Side-chain changes in a nanobody against DivIVA

The target is the cell division protein DivIVA from Alicyclobacillaceae.

Target sequence: MGKKKYFTLAEANALVPRLETMLGQLQGLKRDLQRKYHQLQEIKKAYSEASTLQRDAFFQEEAELEFLMWSANSMLQQILDTGVEVKDIDTGLCDFYAVMGGQEIYLCWKQGEPEITHWHGIYEGFIGRKKFE

Starting nanobody, numbered sequentially along the chain: QLQLQESGPGLVKPSETLSLTCTVSGGSPTVVIYYWSWIRQPPGKGLEWIGHIYPNGSTKYNPSLKNRVTISVDTSKNQFSLKLSSVTAADTAVYYCARSLFILWVEISRGQGTLVTVSS

The two are predicted to dock like this:
Amino acid sequence: MGKKKYFTLAEANALVPRLETMLGQLQGLKRDLQRKYHQLQEIKKAYSEASTLQRDAFFQEEAELEFLMWSANSMLQQILDTGVEVKDIDTGLCDFYAVMGGQEIYLCWKQGEPEITHWHGIYEGFIGRKKFE
Amino acid sequence: QLQLQESGPGLVKPSETLSLTCTVSGGSPTVVIYYWSWIRQPPGKGLEWIGHIYPNGSTKYNPSLKNRVTISVDTSKNQFSLKLSSVTAADTAVYYCARSLFILWVEISRGQGTLVTVSS
């Protein structure tokens, strides 16, 4: 309701190649974030009190984490700006709000599928999705 | 660098409302990849999650505190707040605000904490 974008099947399918690219980039940024976050937690555990040199190195690692967070935010915002609903980042599950036969439904796409071939009711989800005809 | 600072009264009388503010500097509480939390540590006990708020304004609260907790955000001041109503001595604790990364579901920053004592 409100700010929801309604998609035709054609509009949604036109986005699929772009979503493939953006989801891949977001997933890569997530992996980089996980790695950097873990590195920072290990540094914190290793040093109960930092010297000036250790504080400078820690600051640089924090700056890199902030850069990765900023990059992930930018990519996620670009995906959301298409109007698509991202249901699961790791598996690339996306729903497109649409109307079929006068009823509100989601066109359902999973990363790796070359085009949209499934849909589900508003309250169902990926498990309950159905093929077109 | 993003920093979080808790502020509010250190002493609250029983039955009154505990009110704390977390000021966010070096970032915005509306960035879509973050969510913002309140956590507390009663004396001699472990950390207890109070609740969190997402950039879209939706909240989730600890069920044991649900009826007494309100978390809100003021984007014009880069602040988010905690109100805990009907406090008792059991609510005496060090209160922390925290920033968590939604995409990983991990805490990435926490304030220094502020002691709130509930006493007559």

Every structure and every effect on binding described here is a computed prediction, not a measurement.

1. With tyrosine in place of Leu101 in CDR3, the nanobody is predicted to be an inferior binder. The leucine lies against target Leu33 and Met69, two nonpolar helix residues. The tyrosine variant cannot be placed reliably on the target, so its contacts are unknown, though a polar hydroxyl may suit this patch poorly. The starting design remains the parent, meaning the best design so far, on which the next mutation is made.

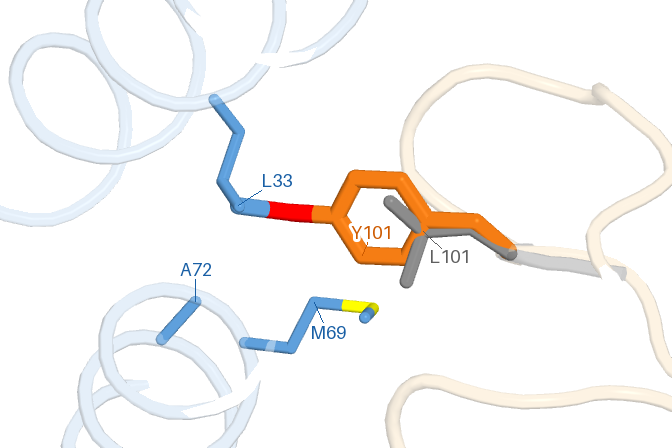
Tyrosine (orange) in place of binder Leu101 (gray), with target Leu33, Met69 and Ala72 in blue. These views use one predicted model apiece and draw its polar contacts as dashes; the discussion ignores those that don't recur across predictions.

2. Versus the parent, a design with isoleucine in place of Pro29 in CDR1 is predicted to bind better. Neither residue keeps a steady hold on the target, so the contacts do not explain the gain. Proline restricts the backbone, and replacing it might let the loop settle differently. Ile29 is carried forward.

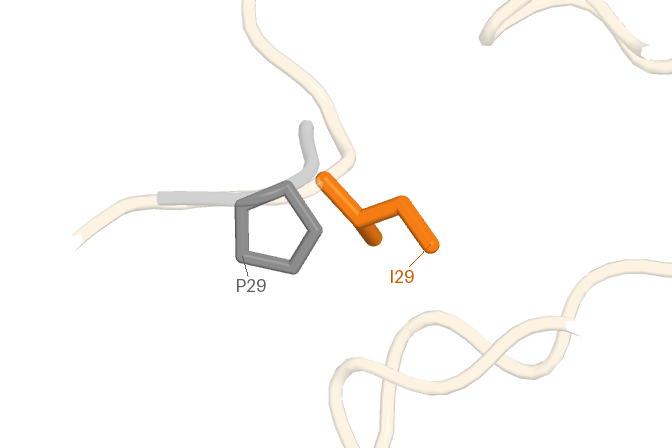
Isoleucine in place of binder Pro29, with no target residue near enough to be drawn.

3. With glycine in place of Phe102 in CDR3, interaction with the target is expected to be about the same. The phenyl ring rests on target Leu76 and the loop residue Ile89, while glycine, having no side chain, makes no lasting contact. Either that packing is worth little or added backbone freedom offsets its loss. The parent keeps Phe102.

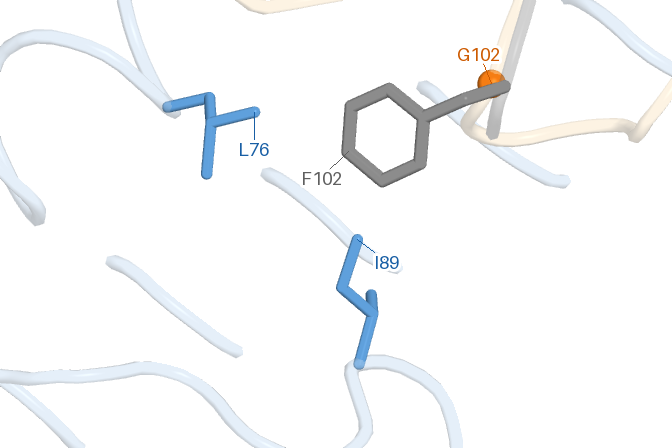
Glycine in place of binder Phe102, with target Leu76 and Ile89.

4. Relative to the parent, arginine in place of Leu104 in CDR3 is predicted to strongly disfavor complex formation. The leucine nestles among Lys30, Leu33, Gln34 and Tyr37, along one face of a target helix. Even polar residues such as lysine and glutamine offer hydrocarbon stems for this kind of packing. The arginine variant has no dependable bound structure; its long, positive side chain probably fits badly here, especially beside target Lys30. Leu104 stays.

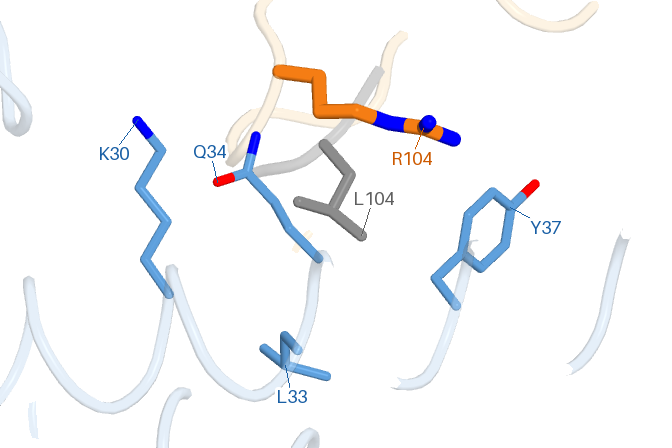
Arginine in place of binder Leu104, with target Lys30, Leu33, Gln34 and Tyr37.

5. With glutamate in place of Phe102 and valine in place of Leu104, the nanobody is predicted to be a far inferior binder. Its position on the target becomes uncertain. Glutamate brings a charge to where the ring met nonpolar target Leu76 and Ile89, and valine may be too short to span the stretch from target Lys30 to Tyr37. Either mutation or both could be responsible, and neither is kept.

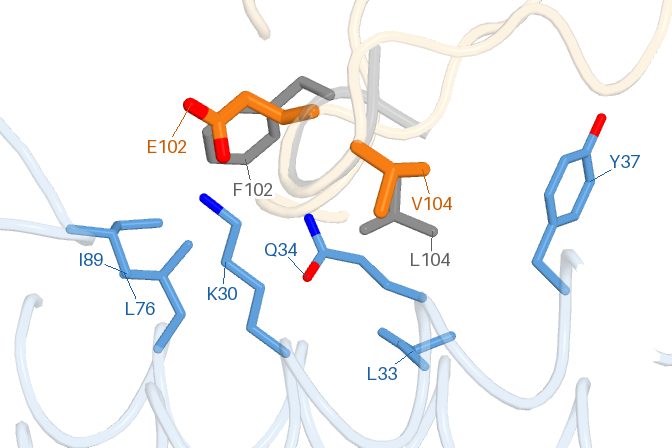
Glutamate and valine in place of binder Phe102 and Leu104, with target Lys30, Leu33, Gln34, Tyr37, Leu76 and Ile89.

6. Versus the parent, leucine in place of Ile108 in CDR3 gives better computed binding. Isoleucine sits against target Tyr37 and Met69, whereas leucine only grazes them, and binder Ile103 also loses its contact with target Ile89. Lighter packing does not account for a gain. Moving the side chain's branch away from the backbone may ease the loop's conformation. Leu108 joins the parent.

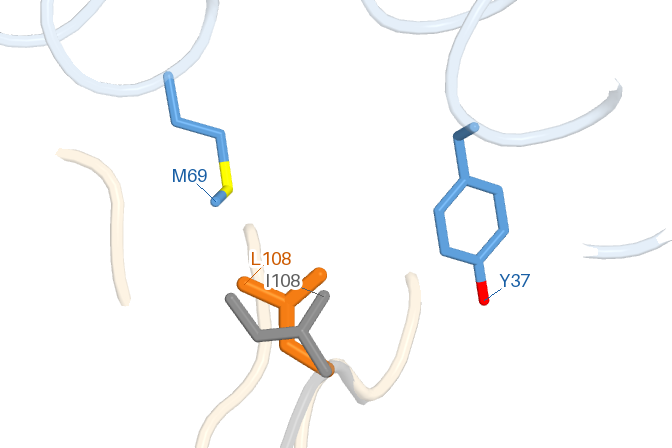
Leucine in place of binder Ile108, with target Tyr37 and Met69.

7. With glycine in place of Phe102 in this new parent, the modelled interaction is essentially unaffected. The ring's contacts with target Leu76 and Ile89 disappear, but binder Ile103 regains target Ile89 and binder Leu108 settles against target Tyr37. These neighbors may be making up for the missing ring. The mutation is not adopted.

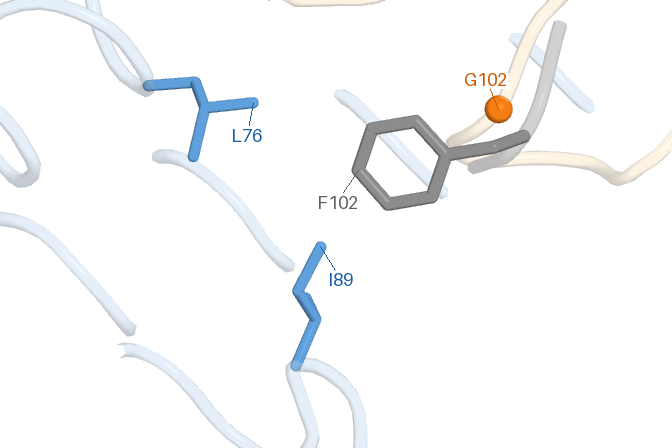
Glycine in place of binder Phe102, beside target Leu76 and Ile89.

8. Relative to the parent, leucine in place of Phe102 together with glutamine in place of Ile103 is expected to strongly disfavor complex formation. In the parent, Phe102 covers target Leu76 and Ile89, while Ile103 leans on target Leu26 and Lys30 and forms a backbone hydrogen bond with the latter. No trustworthy arrangement emerges for the variant. Since position 102 tolerates losing its side chain, the polar glutamine is the likelier cause, but this step does not separate the two. The parent is unchanged.

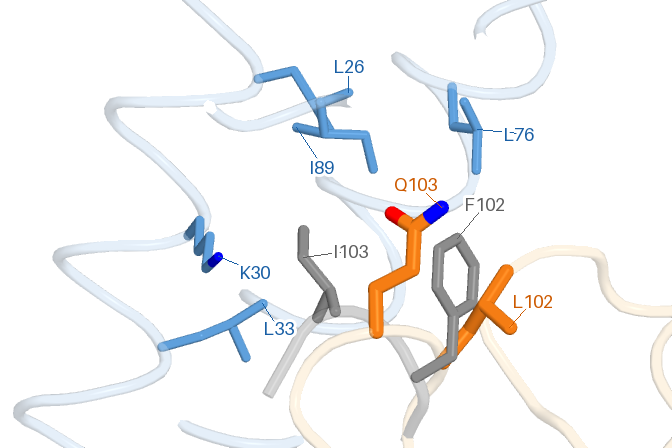
Leucine and glutamine in place of binder Phe102 and Ile103, laid onto the parent's pose, with target Leu26, Lys30, Leu33, Leu76 and Ile89.

9. With tyrosine in place of Leu101 in the current parent, the nanobody is predicted to be an inferior binder. Here the leucine contacts only target Met69. Tyrosine reaches target Leu33, Met69 and Asn73, and hydrogen bonds to Asn73. Meanwhile, in CDR1, binder Val32 loses its backbone hydrogen bond to that same asparagine and its packing against target Leu76, and binder Ile33 leaves target Met69. The hydroxyl appears to compete with CDR1 for Asn73, so a new bond may cost more than it brings. Tyrosine is set aside.

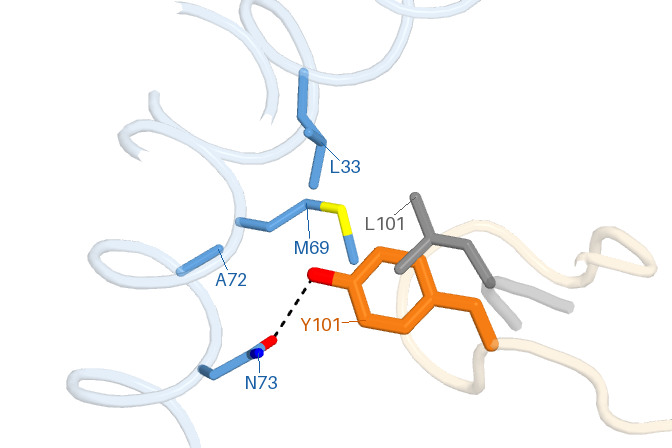
Tyrosine in place of binder Leu101, with target Leu33, Met69, Ala72 and Asn73.

10. Versus the parent, a design with phenylalanine in place of Leu101 and aspartate in place of Trp105 is predicted to bind better. Phenylalanine bridges target Leu33 and Met69, where leucine meets only Met69, and it has no hydroxyl to offer target Asn73. Position 105 has no stable target contact before or after, and binder Ile103 lets go of target Leu26. The contacts point toward the new ring, although this step alone cannot assign the credit. Both mutations are carried forward.

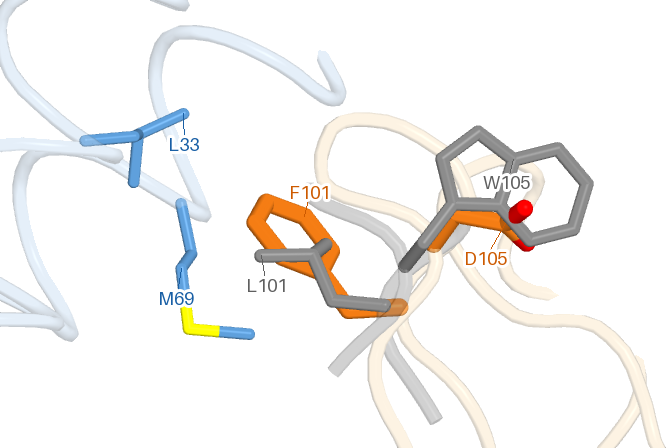
Phenylalanine and aspartate in place of binder Leu101 and Trp105, with target Leu33 and Met69.

11. With tryptophan in place of Leu104, interaction with the target is expected to be heavily disfavored. The parent's leucine fits against target Leu33, Gln34 and Tyr37, while the variant finds no convincing placement. Tryptophan is largely nonpolar, which suggests that hydrophobicity is not enough here and that its double ring is too bulky. Leu104 is retained.

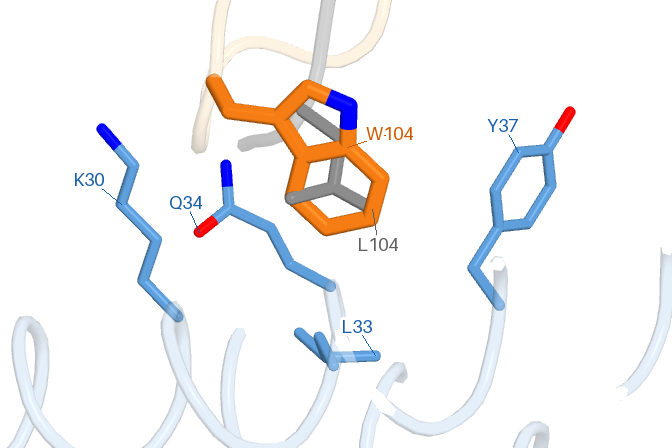
Tryptophan in place of binder Leu104, with target Lys30, Leu33, Gln34 and Tyr37.

12. Relative to the parent, asparagine in place of Val31 in CDR1 is computed to strongly disfavor complex formation. Both side chains merely brush target Asn73, so the contacts leave this large loss unexplained. Valine may help shape the loop that presents binder Val32 and Ile33 to the target. Val31 stays.

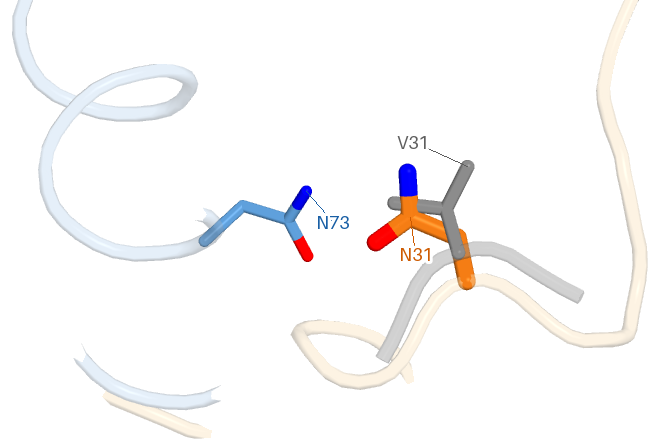
Asparagine in place of binder Val31, with target Asn73.

13. With glycine in place of Phe102, now next to Phe101, the nanobody is predicted to be a superior binder. In this parent the ring at 102 touches target Leu76 but no longer Ile89, and glycine makes no persistent contact. Perhaps the ring now contributes so little that a flexible backbone is worth more. A mutation that is neutral in steps 3 and 7 can thus help once its surroundings change. Gly102 enters the parent.

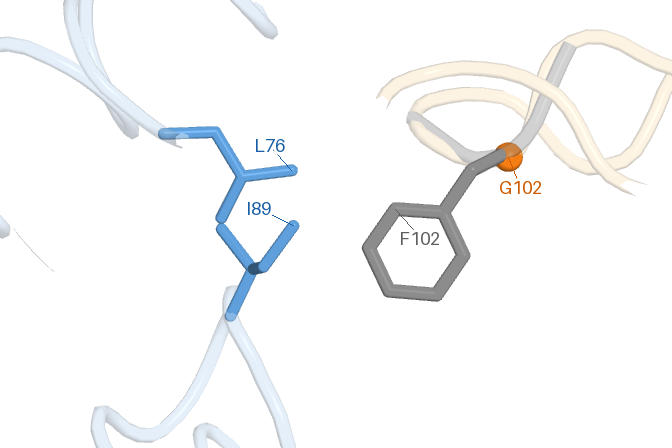
Glycine in place of binder Phe102, shown with target Leu76 and Ile89.

14. Versus the parent, leucine in place of Phe101 gives worse predicted binding. Leucine keeps target Met69 but loses target Leu33. Binder Val31 gains packing against target Asn73, and binder Ile103 against target Leu26 and Ile89, apparently without making up the difference. Because Asp105 is still present, this reversal isolates position 101 and supports a benefit from the phenyl ring itself. Phe101 is kept.

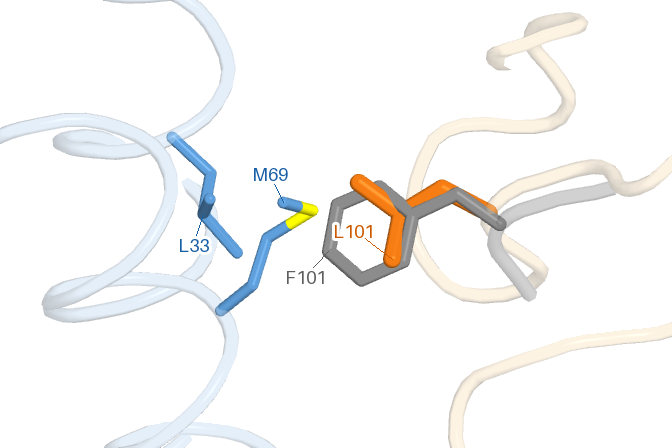
Leucine in place of binder Phe101, with target Leu33 and Met69.

15. With phenylalanine in place of Leu104, the modelled interaction is strongly disfavored. The ring keeps target Lys30 and Leu33 but trades Gln34 and Tyr37 for Leu26, Ala72 and Ile89, and the nanobody shifts on the target. Binder Ile103 picks up target Asn73 and Leu76, and binder Ile33 meets target Trp70. Binder Val32, however, loses its backbone hydrogen bond to target Asn73 and its packing against Leu76 and Gln77. The larger ring seems to find room only by pulling CDR1 out of position. The mutation is dropped.

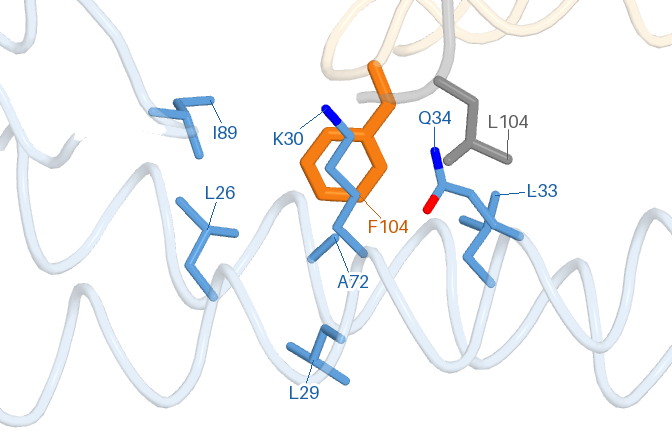
Phenylalanine in place of binder Leu104, with target Leu26, Leu29, Lys30, Leu33, Gln34, Ala72 and Ile89.

16. Relative to the parent, isoleucine in place of Leu104 is predicted to leave complex formation about the same. It preserves the contacts with target Leu33, Gln34 and Tyr37 and gives up only Lys30. An aliphatic side chain of the same volume appears to be acceptable despite its different branching. With no clear gain, the parent keeps leucine.

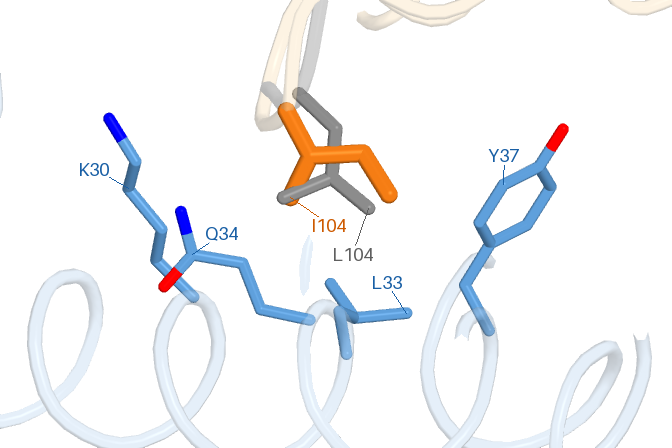
Isoleucine in place of binder Leu104, with target Lys30, Leu33, Gln34 and Tyr37.

17. With asparagine in place of Phe101, the nanobody is expected to be a far inferior binder. Where the ring spans target Leu33 and Met69, asparagine scarcely reaches Met69, and binder Leu104 also loses target Lys30. A short polar amide is probably a poor cover for this nonpolar patch. Phe101 remains.

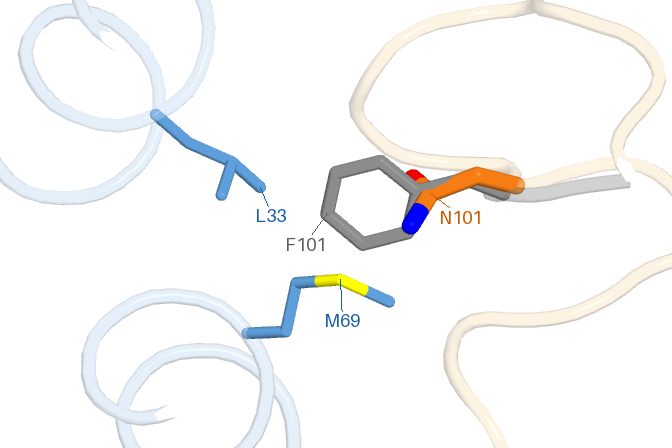
Asparagine in place of binder Phe101, with target Leu33 and Met69.

The best design overall is the one from step 13, which differs from the start by Ile29, Phe101, Gly102, Asp105 and Leu108. It is predicted to bind far better than the starting nanobody, and its interface is modelled with confidence.

Final sequence: QLQLQESGPGLVKPSETLSLTCTVSGGSITVVIYYWSWIRQPPGKGLEWIGHIYPNGSTKYNPSLKNRVTISVDTSKNQFSLKLSSVTAADTAVYYCARSFGILDVELSRGQGTLVTVSS

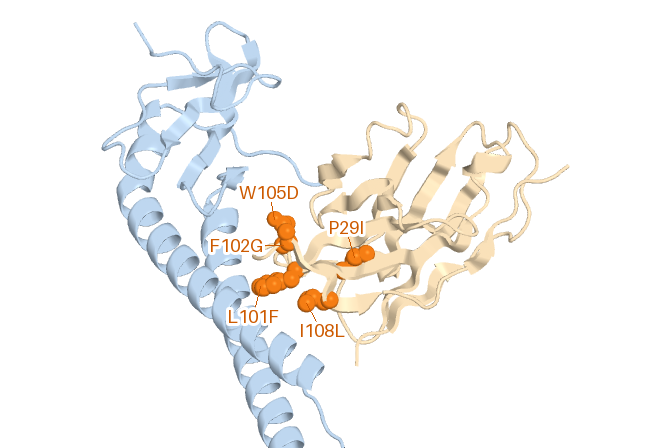
The whole final complex, with the target in pale blue, the binder in pale orange and the side chains that differ from the start as orange spheres.

Against this target, the predictions favor a mostly nonpolar surface fitted closely to the helices. In CDR3, they favor phenylalanine at 101 across target Leu33 and Met69, and leucine or isoleucine at 104 against target Leu33, Gln34 and Tyr37. Binder Ile103 and Val106 add aliphatic packing against target Lys30 and Tyr37, respectively. In CDR1, Val31 meets target Trp70, and Val32 makes a backbone hydrogen bond to target Asn73 while lying against Leu76, Gln77 and Leu80. Binder Ile33 and Tyr34 close around target Met69. Isoleucine at 29, leucine at 108 and, in the final loop, glycine at 102 are also preferred, possibly through loop shape, since they make little or no contact.

The predictions argue against arginine or an aromatic ring at 104, tyrosine or asparagine at 101, and asparagine at 31. Glutamate at 102 and glutamine at 103 are suspect too, though each appears only in a double mutation. Added contacts are not favored when they come at the expense of the hold that binder Val32 has on target Asn73 and Leu76.